Shaping an antibody against a Chloroflexota monooxygenase

A phenylalanine on a helix is the landmark of this site on antibiotic biosynthesis monooxygenase from Chloroflexota. The site also takes in a loop, a strand and a charged helical stretch.

Target: MVIAVGSRTVSPGRETEWEALWVQMVELARAQPGFRSARLLRSKEHNGKYTVLSEWESERAWDRYYALPAMQELTRRSFALFTAAPVQEWHVVVSDVRADS

Starting antibody Fv: VH: EVQLQESGPSLVKPSQTLSLTCSVTGDDIEYNFWSWIRKFPGNKLEYMGYIYGEGYTKYHPSLKSRISITRDTSKNQHYLQLSSVTTEDTATYYCANWLLQYWGEGTLVTVSA VL: DIVLTQSPATLSVTPGDSVSLSCRASQSVSDNLHWYQQKSHESPRLLIKYTDELESGIPSRFSGSGSGTDFTLSINSVETEDFGMYFCQQKDSFPRTFGGGTKLEIK

The predicted pose of the binder on its target:
């Protein structure tokens, strides 16, 4: 189980475009073997700053997803919306505690 | 088809800065991760670091005070600089993609007085 | 840093023999272990990715297996073009690391 964590800084006024592209990216991810979940976070502290969280069974699964031609095209389109280089890191889950249902 | 080619001086004096260029064809360097690797005499390979997108970099901890990876997207090139070199930096230097599927031909850099 | 220990250091075989090369990691690397071939005066060539996935264009006589800390590259019926160096590489933890290599040579 790995968590892919990405930081994106979006050009002012282009947040809706980014959020729409992310919906397309996650729809593609949902079809991939090993996909578990995803969240797009918008910072309350820094305008235009987003965190992308996605949960995968393995880094292999994420690498396959990122290499898809459709994902490469979505990535290319999204870079036009950013004011800073995206940051990308992979984390292992050390502790996972959920509230009682 | 992605192709990579290293270029730069083959001889560098100790204490100087080693500077290499990786020219990429068949892909835009702006949208992916690009790696530098070196192979020492005796067949030891070391992953030096990478650059992603507009300039996010990550470096081998032992090199972090001396290494810089940069890029010029208009030339579709990325660059390795390694400062304060010693004879222990003599190696064949390669550039490669993220998954290390596509490698350049490699360039031997000798550090010698 | 994760240390990858390859054994044997040298393996001498006759073409047609089947061989196994070992790579042992100092801690779990999950399935994120990859195998490369490097012949004299050539760049490394990816053979196997993620433990057992054969790279496109690589002959089916190559295969990989293992998990966690113990990994094996197998060559079924070695051919003359297979002689050279073999390296394992992990991408589970930064920095990425390579094994010291196994030299496959003609007996």

All structures and outcomes here are computed, so any shift in binding is a prediction, not a measurement. Numbering is sequential along each chain. Antibody residues carry VH or VL, and the others, including that phenylalanine, Phe79, are the target's. Each round is compared with the reference, the best design so far.

What does VL p.Lys91Arg do in CDR-L3, where the lysine forms salt bridges with Glu59 and Asp63?

Prediction: The change is expected to hurt and is dropped. Arginine keeps the charge but makes neither bridge, and VH Phe33 loses Gln88 and Trp90. Its broader tip may fit less well here.

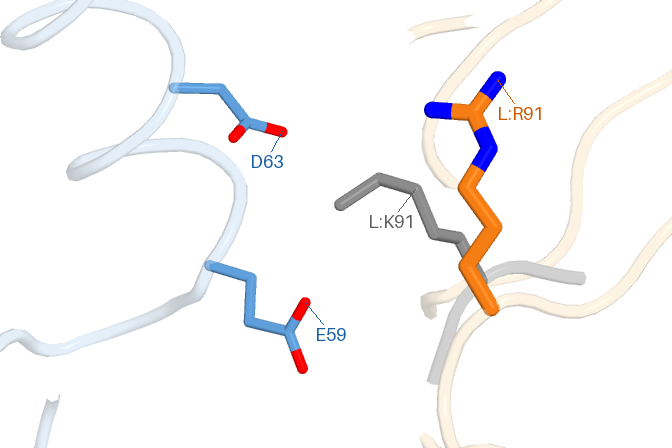
VL p.Lys91Arg beside Glu59 and Asp63, with the old side chain gray, the new one orange and target residues blue. These views use one predicted model apiece and draw its polar contacts as dashes; a bond that most other predictions lack is treated as absent in the text.

What about VH p.Tyr56Thr in CDR-H2, replacing a ring that rests on Val87 and hydrogen-bonds to Glu89?

Prediction: Predicted binding is essentially unchanged, so the reference stays. Threonine instead bonds to the Pro86 backbone, apparently an even trade.

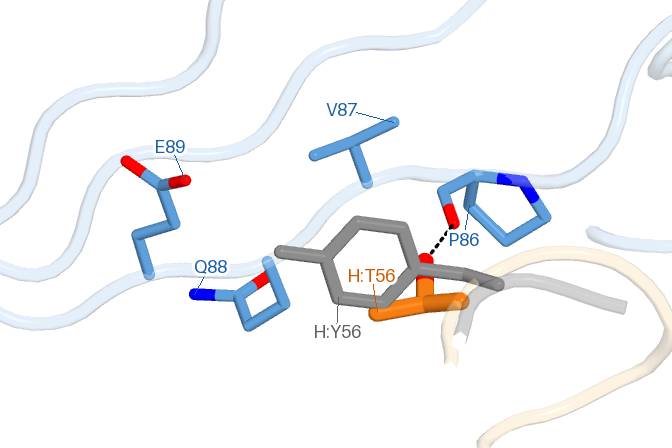
VH p.Tyr56Thr with Pro86, Val87, Gln88 and Glu89.

How does VH p.Tyr52Phe fare in CDR-H2, where tyrosine lies against Phe79, Pro86 and Gln88?

Prediction: It is expected to make little difference and is not kept. Phenylalanine touches Tyr66, Phe79 and Pro86, suggesting that the hydroxyl is dispensable.

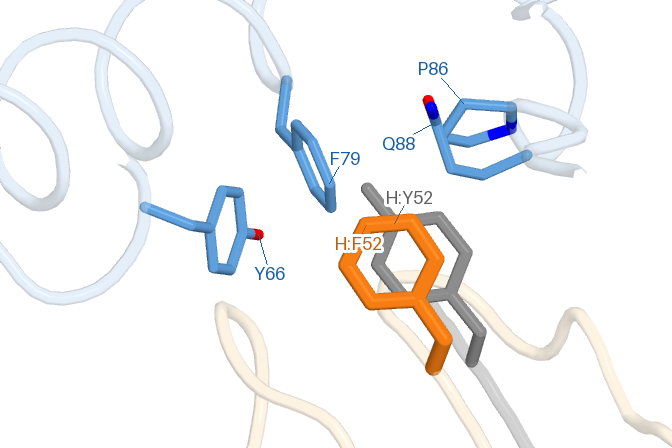
VH p.Tyr52Phe among Tyr66, Phe79, Pro86 and Gln88.

What happens when VL p.Lys91Tyr replaces the lysine bridging Glu59 and Asp63?

Prediction: Predicted binding is sharply reduced, and the model cannot place the antibody reliably. A bulky, neutral ring probably suits these two acids poorly. Lysine stays.

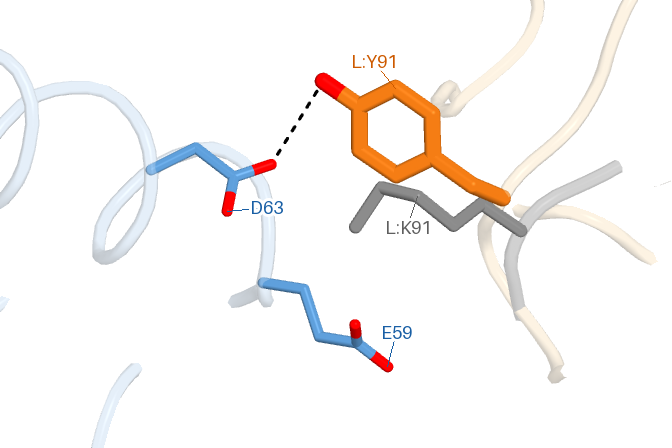
VL p.Lys91Tyr near Glu59 and Asp63.

What follows from combining VH p.Tyr31Ile, VH p.Gly53Ser and VL p.Lys91Arg? The CDR-H1 tyrosine touches Arg76 and Phe79 and bonds through its backbone to Tyr66, the glycine grazes Phe79, and the lysine bridges Glu59 and Asp63.

Prediction: The trio is predicted to strengthen binding and becomes the reference. VH Ile31 keeps those contacts and adds Gln72 and Thr75, VH Ser53 meets Ala85, and VL Arg91 bridges only Asp63. VH Asp28 also gains a salt bridge to Arg76. Closer packing along the helix may contribute, though this round cannot divide the credit.

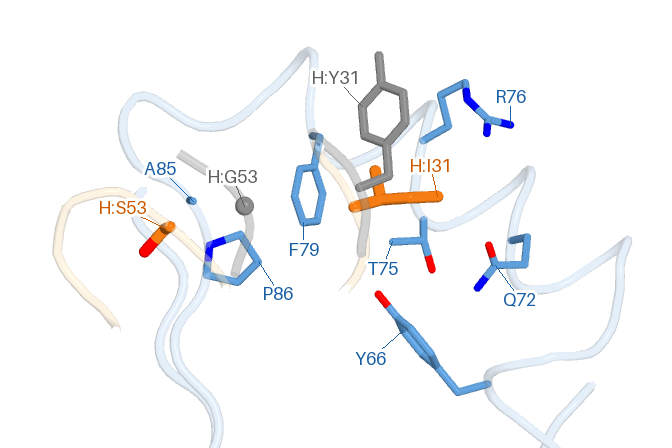
VH p.Tyr31Ile and p.Gly53Ser with Tyr66, Gln72, Thr75, Arg76, Phe79 and Ala85.

What about VH p.Asn32Leu, VH p.Tyr52Leu and VL p.Asn32Met? The VH asparagine hydrogen-bonds to Gln72, the tyrosine contacts Phe79 and Pro86, and the VL asparagine only brushes Glu59.

Prediction: Together they are expected to hurt, and none is kept. VH Leu32 meets Tyr66, Gln72 and Thr75, and VL Met32 meets Glu59, but VH Leu52 finds no lasting partner. The antibody shifts, losing the Arg76 bridge and the backbone bond to Tyr66. The added hydrophobic contact seemingly fails to repay these losses.

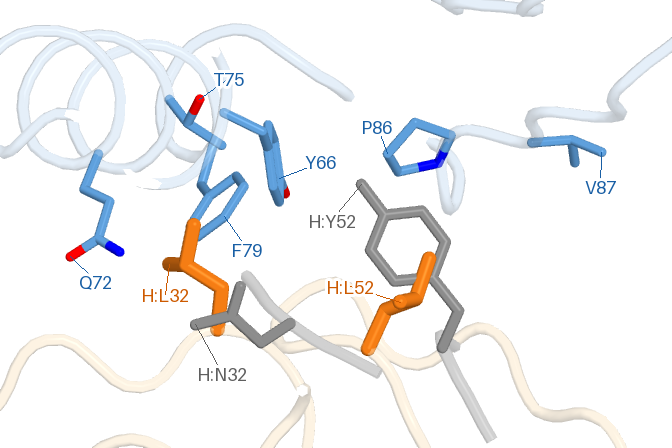
VH p.Asn32Leu and p.Tyr52Leu with Tyr66, Gln72, Thr75, Phe79 and Pro86.

What does the reversal VH p.Ile31Tyr do, given that isoleucine spans Gln72, Thr75, Arg76 and Phe79?

Prediction: It is predicted to weaken binding greatly, so isoleucine stays. Tyrosine misses Phe79, and the bridge from VH Asp28 to Arg76 disappears. This isolates the value of VH Ile31, whose compact branched shape probably fits the helix better.

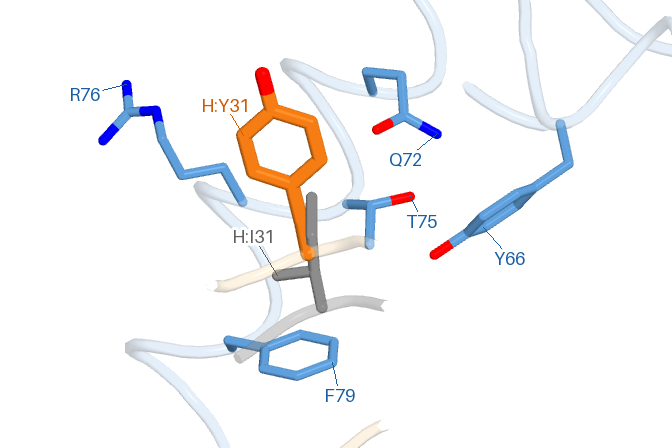
VH p.Ile31Tyr against Gln72, Thr75, Arg76 and Phe79.

How does VL p.Asn32Lys fare in CDR-L1, where asparagine just reaches Glu59?

Prediction: Predicted binding is much reduced, with no dependable pose, and the change is discarded. Lysine might complement the glutamate, but could also crowd nearby positive charges such as Arg60 and VL Arg91. No contacts are available to confirm this.

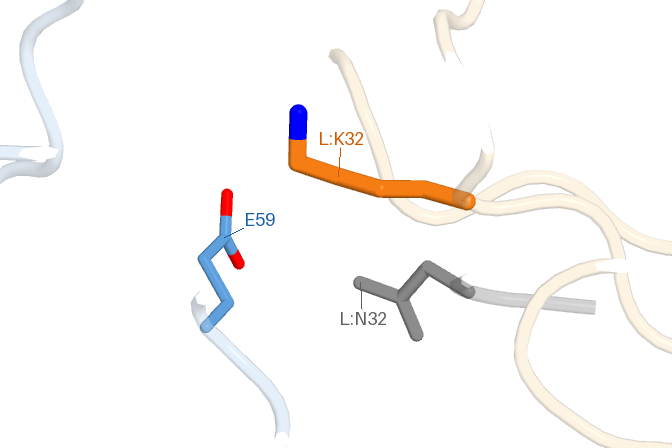
VL p.Asn32Lys beside Glu59.

What comes of VH p.Ile31Leu, VH p.Tyr56Met and VL p.Tyr50Trp? The isoleucine spans Gln72 to Phe79, VH Tyr56 now contacts Val87 and bonds to the Gln88 backbone, and VL Tyr50 in CDR-L2 rests on Arg60 and Asp63, hydrogen-bonding to both.

Prediction: The set is predicted to weaken binding and is left behind. Leucine loses Gln72, methionine retains only Val87, and tryptophan gains Glu59 but gives up Asp63. VH Asn32 also loses its bond to Gln72. The missing hydrogen bonds are a plausible shared cost.

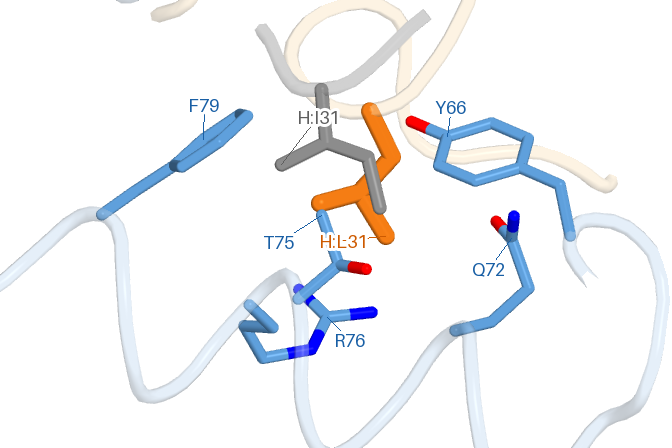
VH p.Ile31Leu with Tyr66, Gln72, Thr75, Arg76 and Phe79.

What if VH p.Tyr52Asn, VH p.Tyr56Phe and VL p.Tyr50Trp come together? These tyrosines contact, respectively, Phe79 and Pro86, Val87 and Gln88, and Arg60 and Asp63.

Prediction: This is expected to hurt badly, leaving the pose uncertain and the reference in place. Losing one ring and the other two hydroxyls may remove too much, but no single change can be blamed.

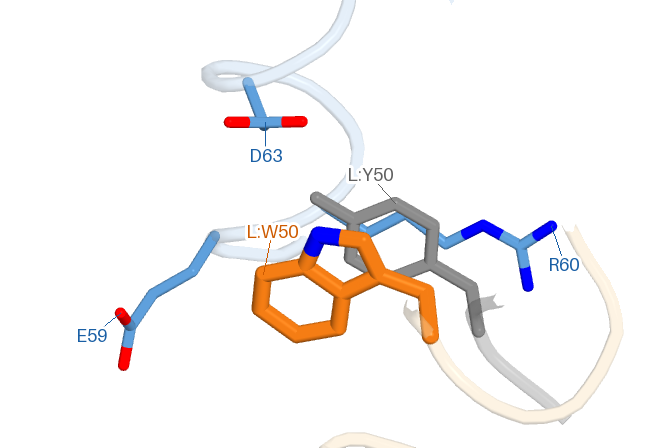
VL p.Tyr50Trp near Glu59, Arg60 and Asp63.

What about VH p.Ile31His, VH p.Asn32Thr and VL p.Asp92Ile? The isoleucine lines the Phe79 helix, the asparagine bonds to Gln72, and the aspartate sits near the similarly charged Glu59.

Prediction: Predicted binding is greatly reduced, no trustworthy pose emerges, and all three are dropped. Disturbing CDR-H1 may outweigh any relief of charge repulsion.

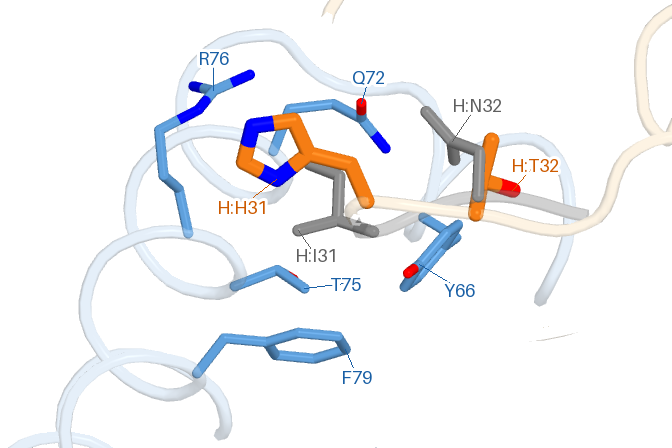
VH p.Ile31His and p.Asn32Thr, laid onto the reference pose, with Tyr66, Gln72, Thr75, Arg76 and Phe79.

How does VH p.Tyr56Thr fare on the present reference, where tyrosine touches Val87 and Gln88 and bonds to the latter's backbone?

Prediction: It is expected to help and is carried forward. Threonine now bonds to the backbone of both Pro86 and Gln88, and VH Tyr52 gains a bond to Tyr66. A short hydroxyl side chain seems suited to this exposed backbone, though its earlier neutral result shows that context matters.

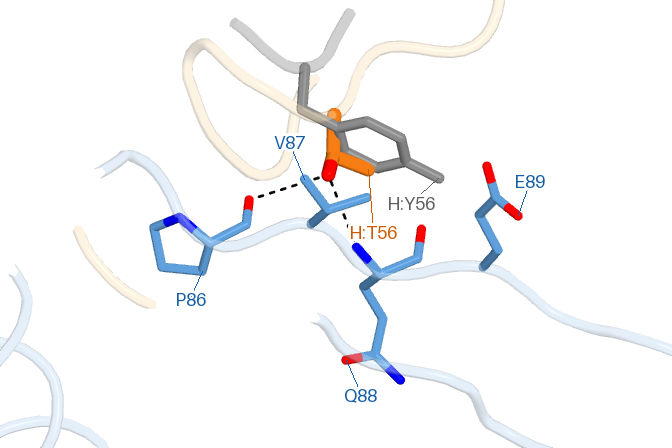
VH p.Tyr56Thr alongside Pro86, Val87, Gln88 and Glu89.

What does VL p.Thr51Ala do at a CDR-L2 position with no persistent target contact?

Prediction: Predicted binding is about the same, and threonine stays. Alanine also stands clear of the target, which probably explains the indifference.

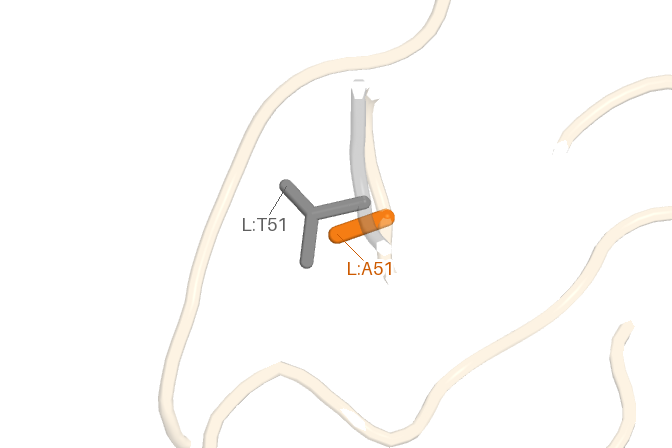
VL p.Thr51Ala, with no target residue close enough to draw.

What about VH p.Gly55Ala in CDR-H2, where glycine skims Ala85, Pro86 and Val87?

Prediction: Predicted binding is improved, and alanine joins the reference. Its methyl group settles against Ala85, likely filling a small gap and perhaps steadying the antibody loop.

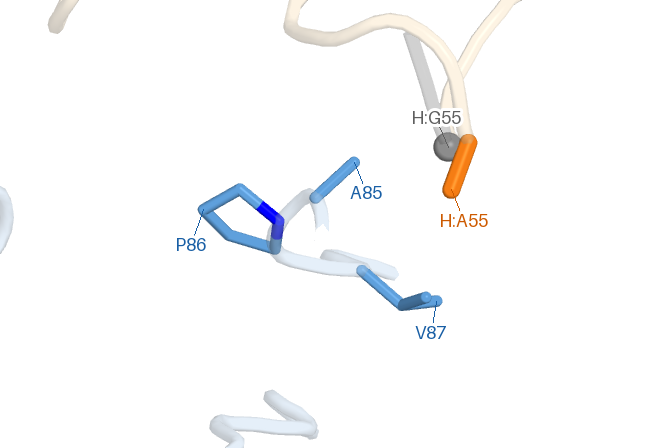
VH p.Gly55Ala next to Ala85, Pro86 and Val87.

What happens when VH p.Thr56Tyr replaces the threonine bonded to the Pro86 and Gln88 backbone?

Prediction: The reversal is expected to hurt, so threonine remains. Tyrosine lies along Val87, Gln88 and Glu89 without either bond, and VH Tyr52 loses its bond to Tyr66. Here, well-placed hydrogen bonds appear more valuable than broad contact.

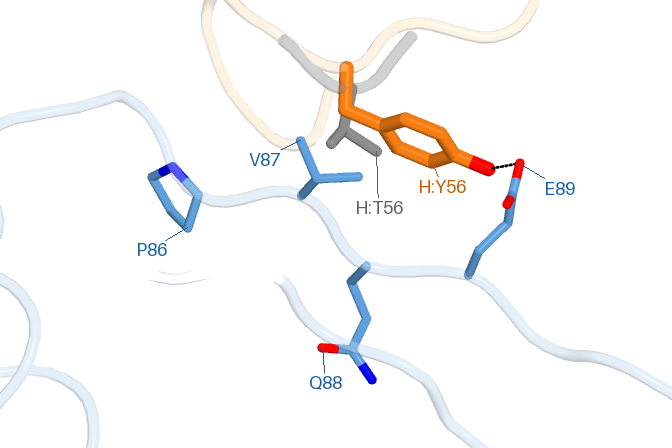
VH p.Thr56Tyr with Pro86, Val87, Gln88 and Glu89.

What follows from VH p.Asp28Gln, p.Tyr52Trp and p.Ala55Met? The aspartate bridges Arg76, the tyrosine bonds to Tyr66 and touches Phe79 and Gln88, and the alanine meets Ala85.

Prediction: They are predicted to weaken binding and are set aside. Tryptophan adds Pro86 and Val87, methionine still meets just Ala85, and glutamine loses Arg76. Either the broken salt bridge or the extra bulk could be responsible.

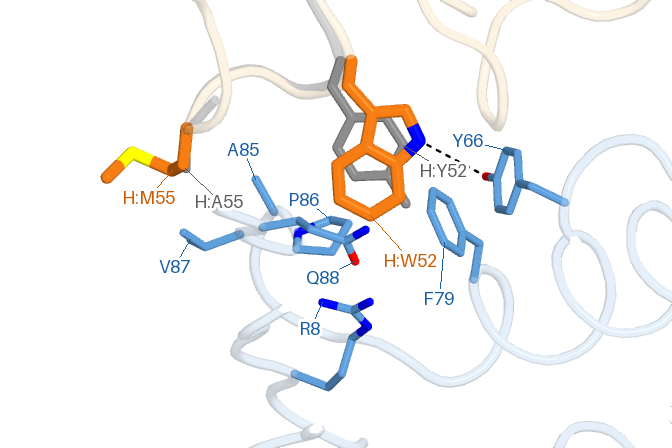
VH p.Tyr52Trp and p.Ala55Met with Tyr66, Phe79, Ala85, Pro86, Val87 and Gln88.

What about VH p.Tyr52Phe, VH p.Lys58Val and VL p.Thr51Ala? The tyrosine engages Tyr66, Phe79 and Gln88, while the other two have no regular target partner.

Prediction: The combination is expected to help and becomes the reference. VH Phe52 gives up the Tyr66 bond but contacts Phe79, Pro86 and Gln88, while VH Phe33 gains Tyr66. The valine and alanine stay off the target. The phenylalanine and alanine were each neutral in earlier designs and the valine is untested alone, so the source of the gain is unclear.

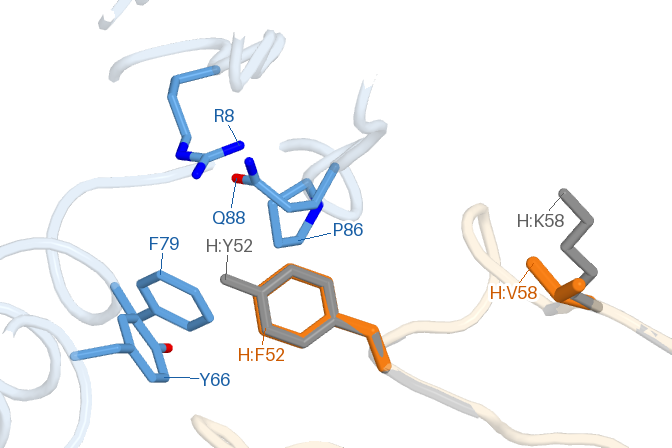
VH p.Tyr52Phe and p.Lys58Val with Tyr66, Phe79, Pro86 and Gln88.

This design is the best overall, with a confidently modelled interface and predicted binding much improved over the start.

Final sequence: VH: EVQLQESGPSLVKPSQTLSLTCSVTGDDIEINFWSWIRKFPGNKLEYMGYIFSEATTVYHPSLKSRISITRDTSKNQHYLQLSSVTTEDTATYYCANWLLQYWGEGTLVTVSA VL: DIVLTQSPATLSVTPGDSVSLSCRASQSVSDNLHWYQQKSHESPRLLIKYADELESGIPSRFSGSGSGTDFTLSINSVETEDFGMYFCQQRDSFPRTFGGGTKLEIK

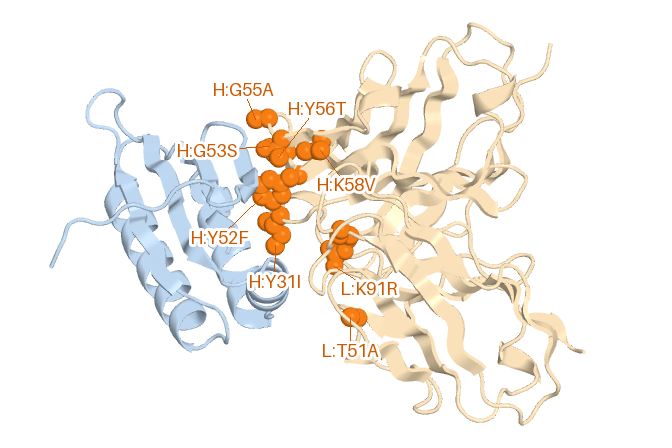
The final complex, with the target pale blue, the antibody pale orange and side chains that differ from the start as orange spheres.

Along the Phe79 helix, the predictions favor branched, hydrophobic VH Ile31 over tyrosine, with VH Asn32 bonding to Gln72. They favor a modest aromatic ring at VH 52 against Phe79 and Pro86, and small residues beside the loop and strand: VH Ala55 on Ala85, with VH Ser53 and Thr56 bonding to target backbone.

The favored design also retains VH Phe33 and Trp98 against Trp90, VL Tyr50 on Arg60 and Asp63, and acidic VL Asp31, Asp52 and Glu53 facing Arg60, the last also reaching Arg64. The predictions argue against tyrosine at VL 91, lysine at VL 32 and a return to tyrosine at VH 56. More tentatively, since those changes came in groups, they discourage removing the ring at VH 52 or replacing VL Tyr50 with tryptophan.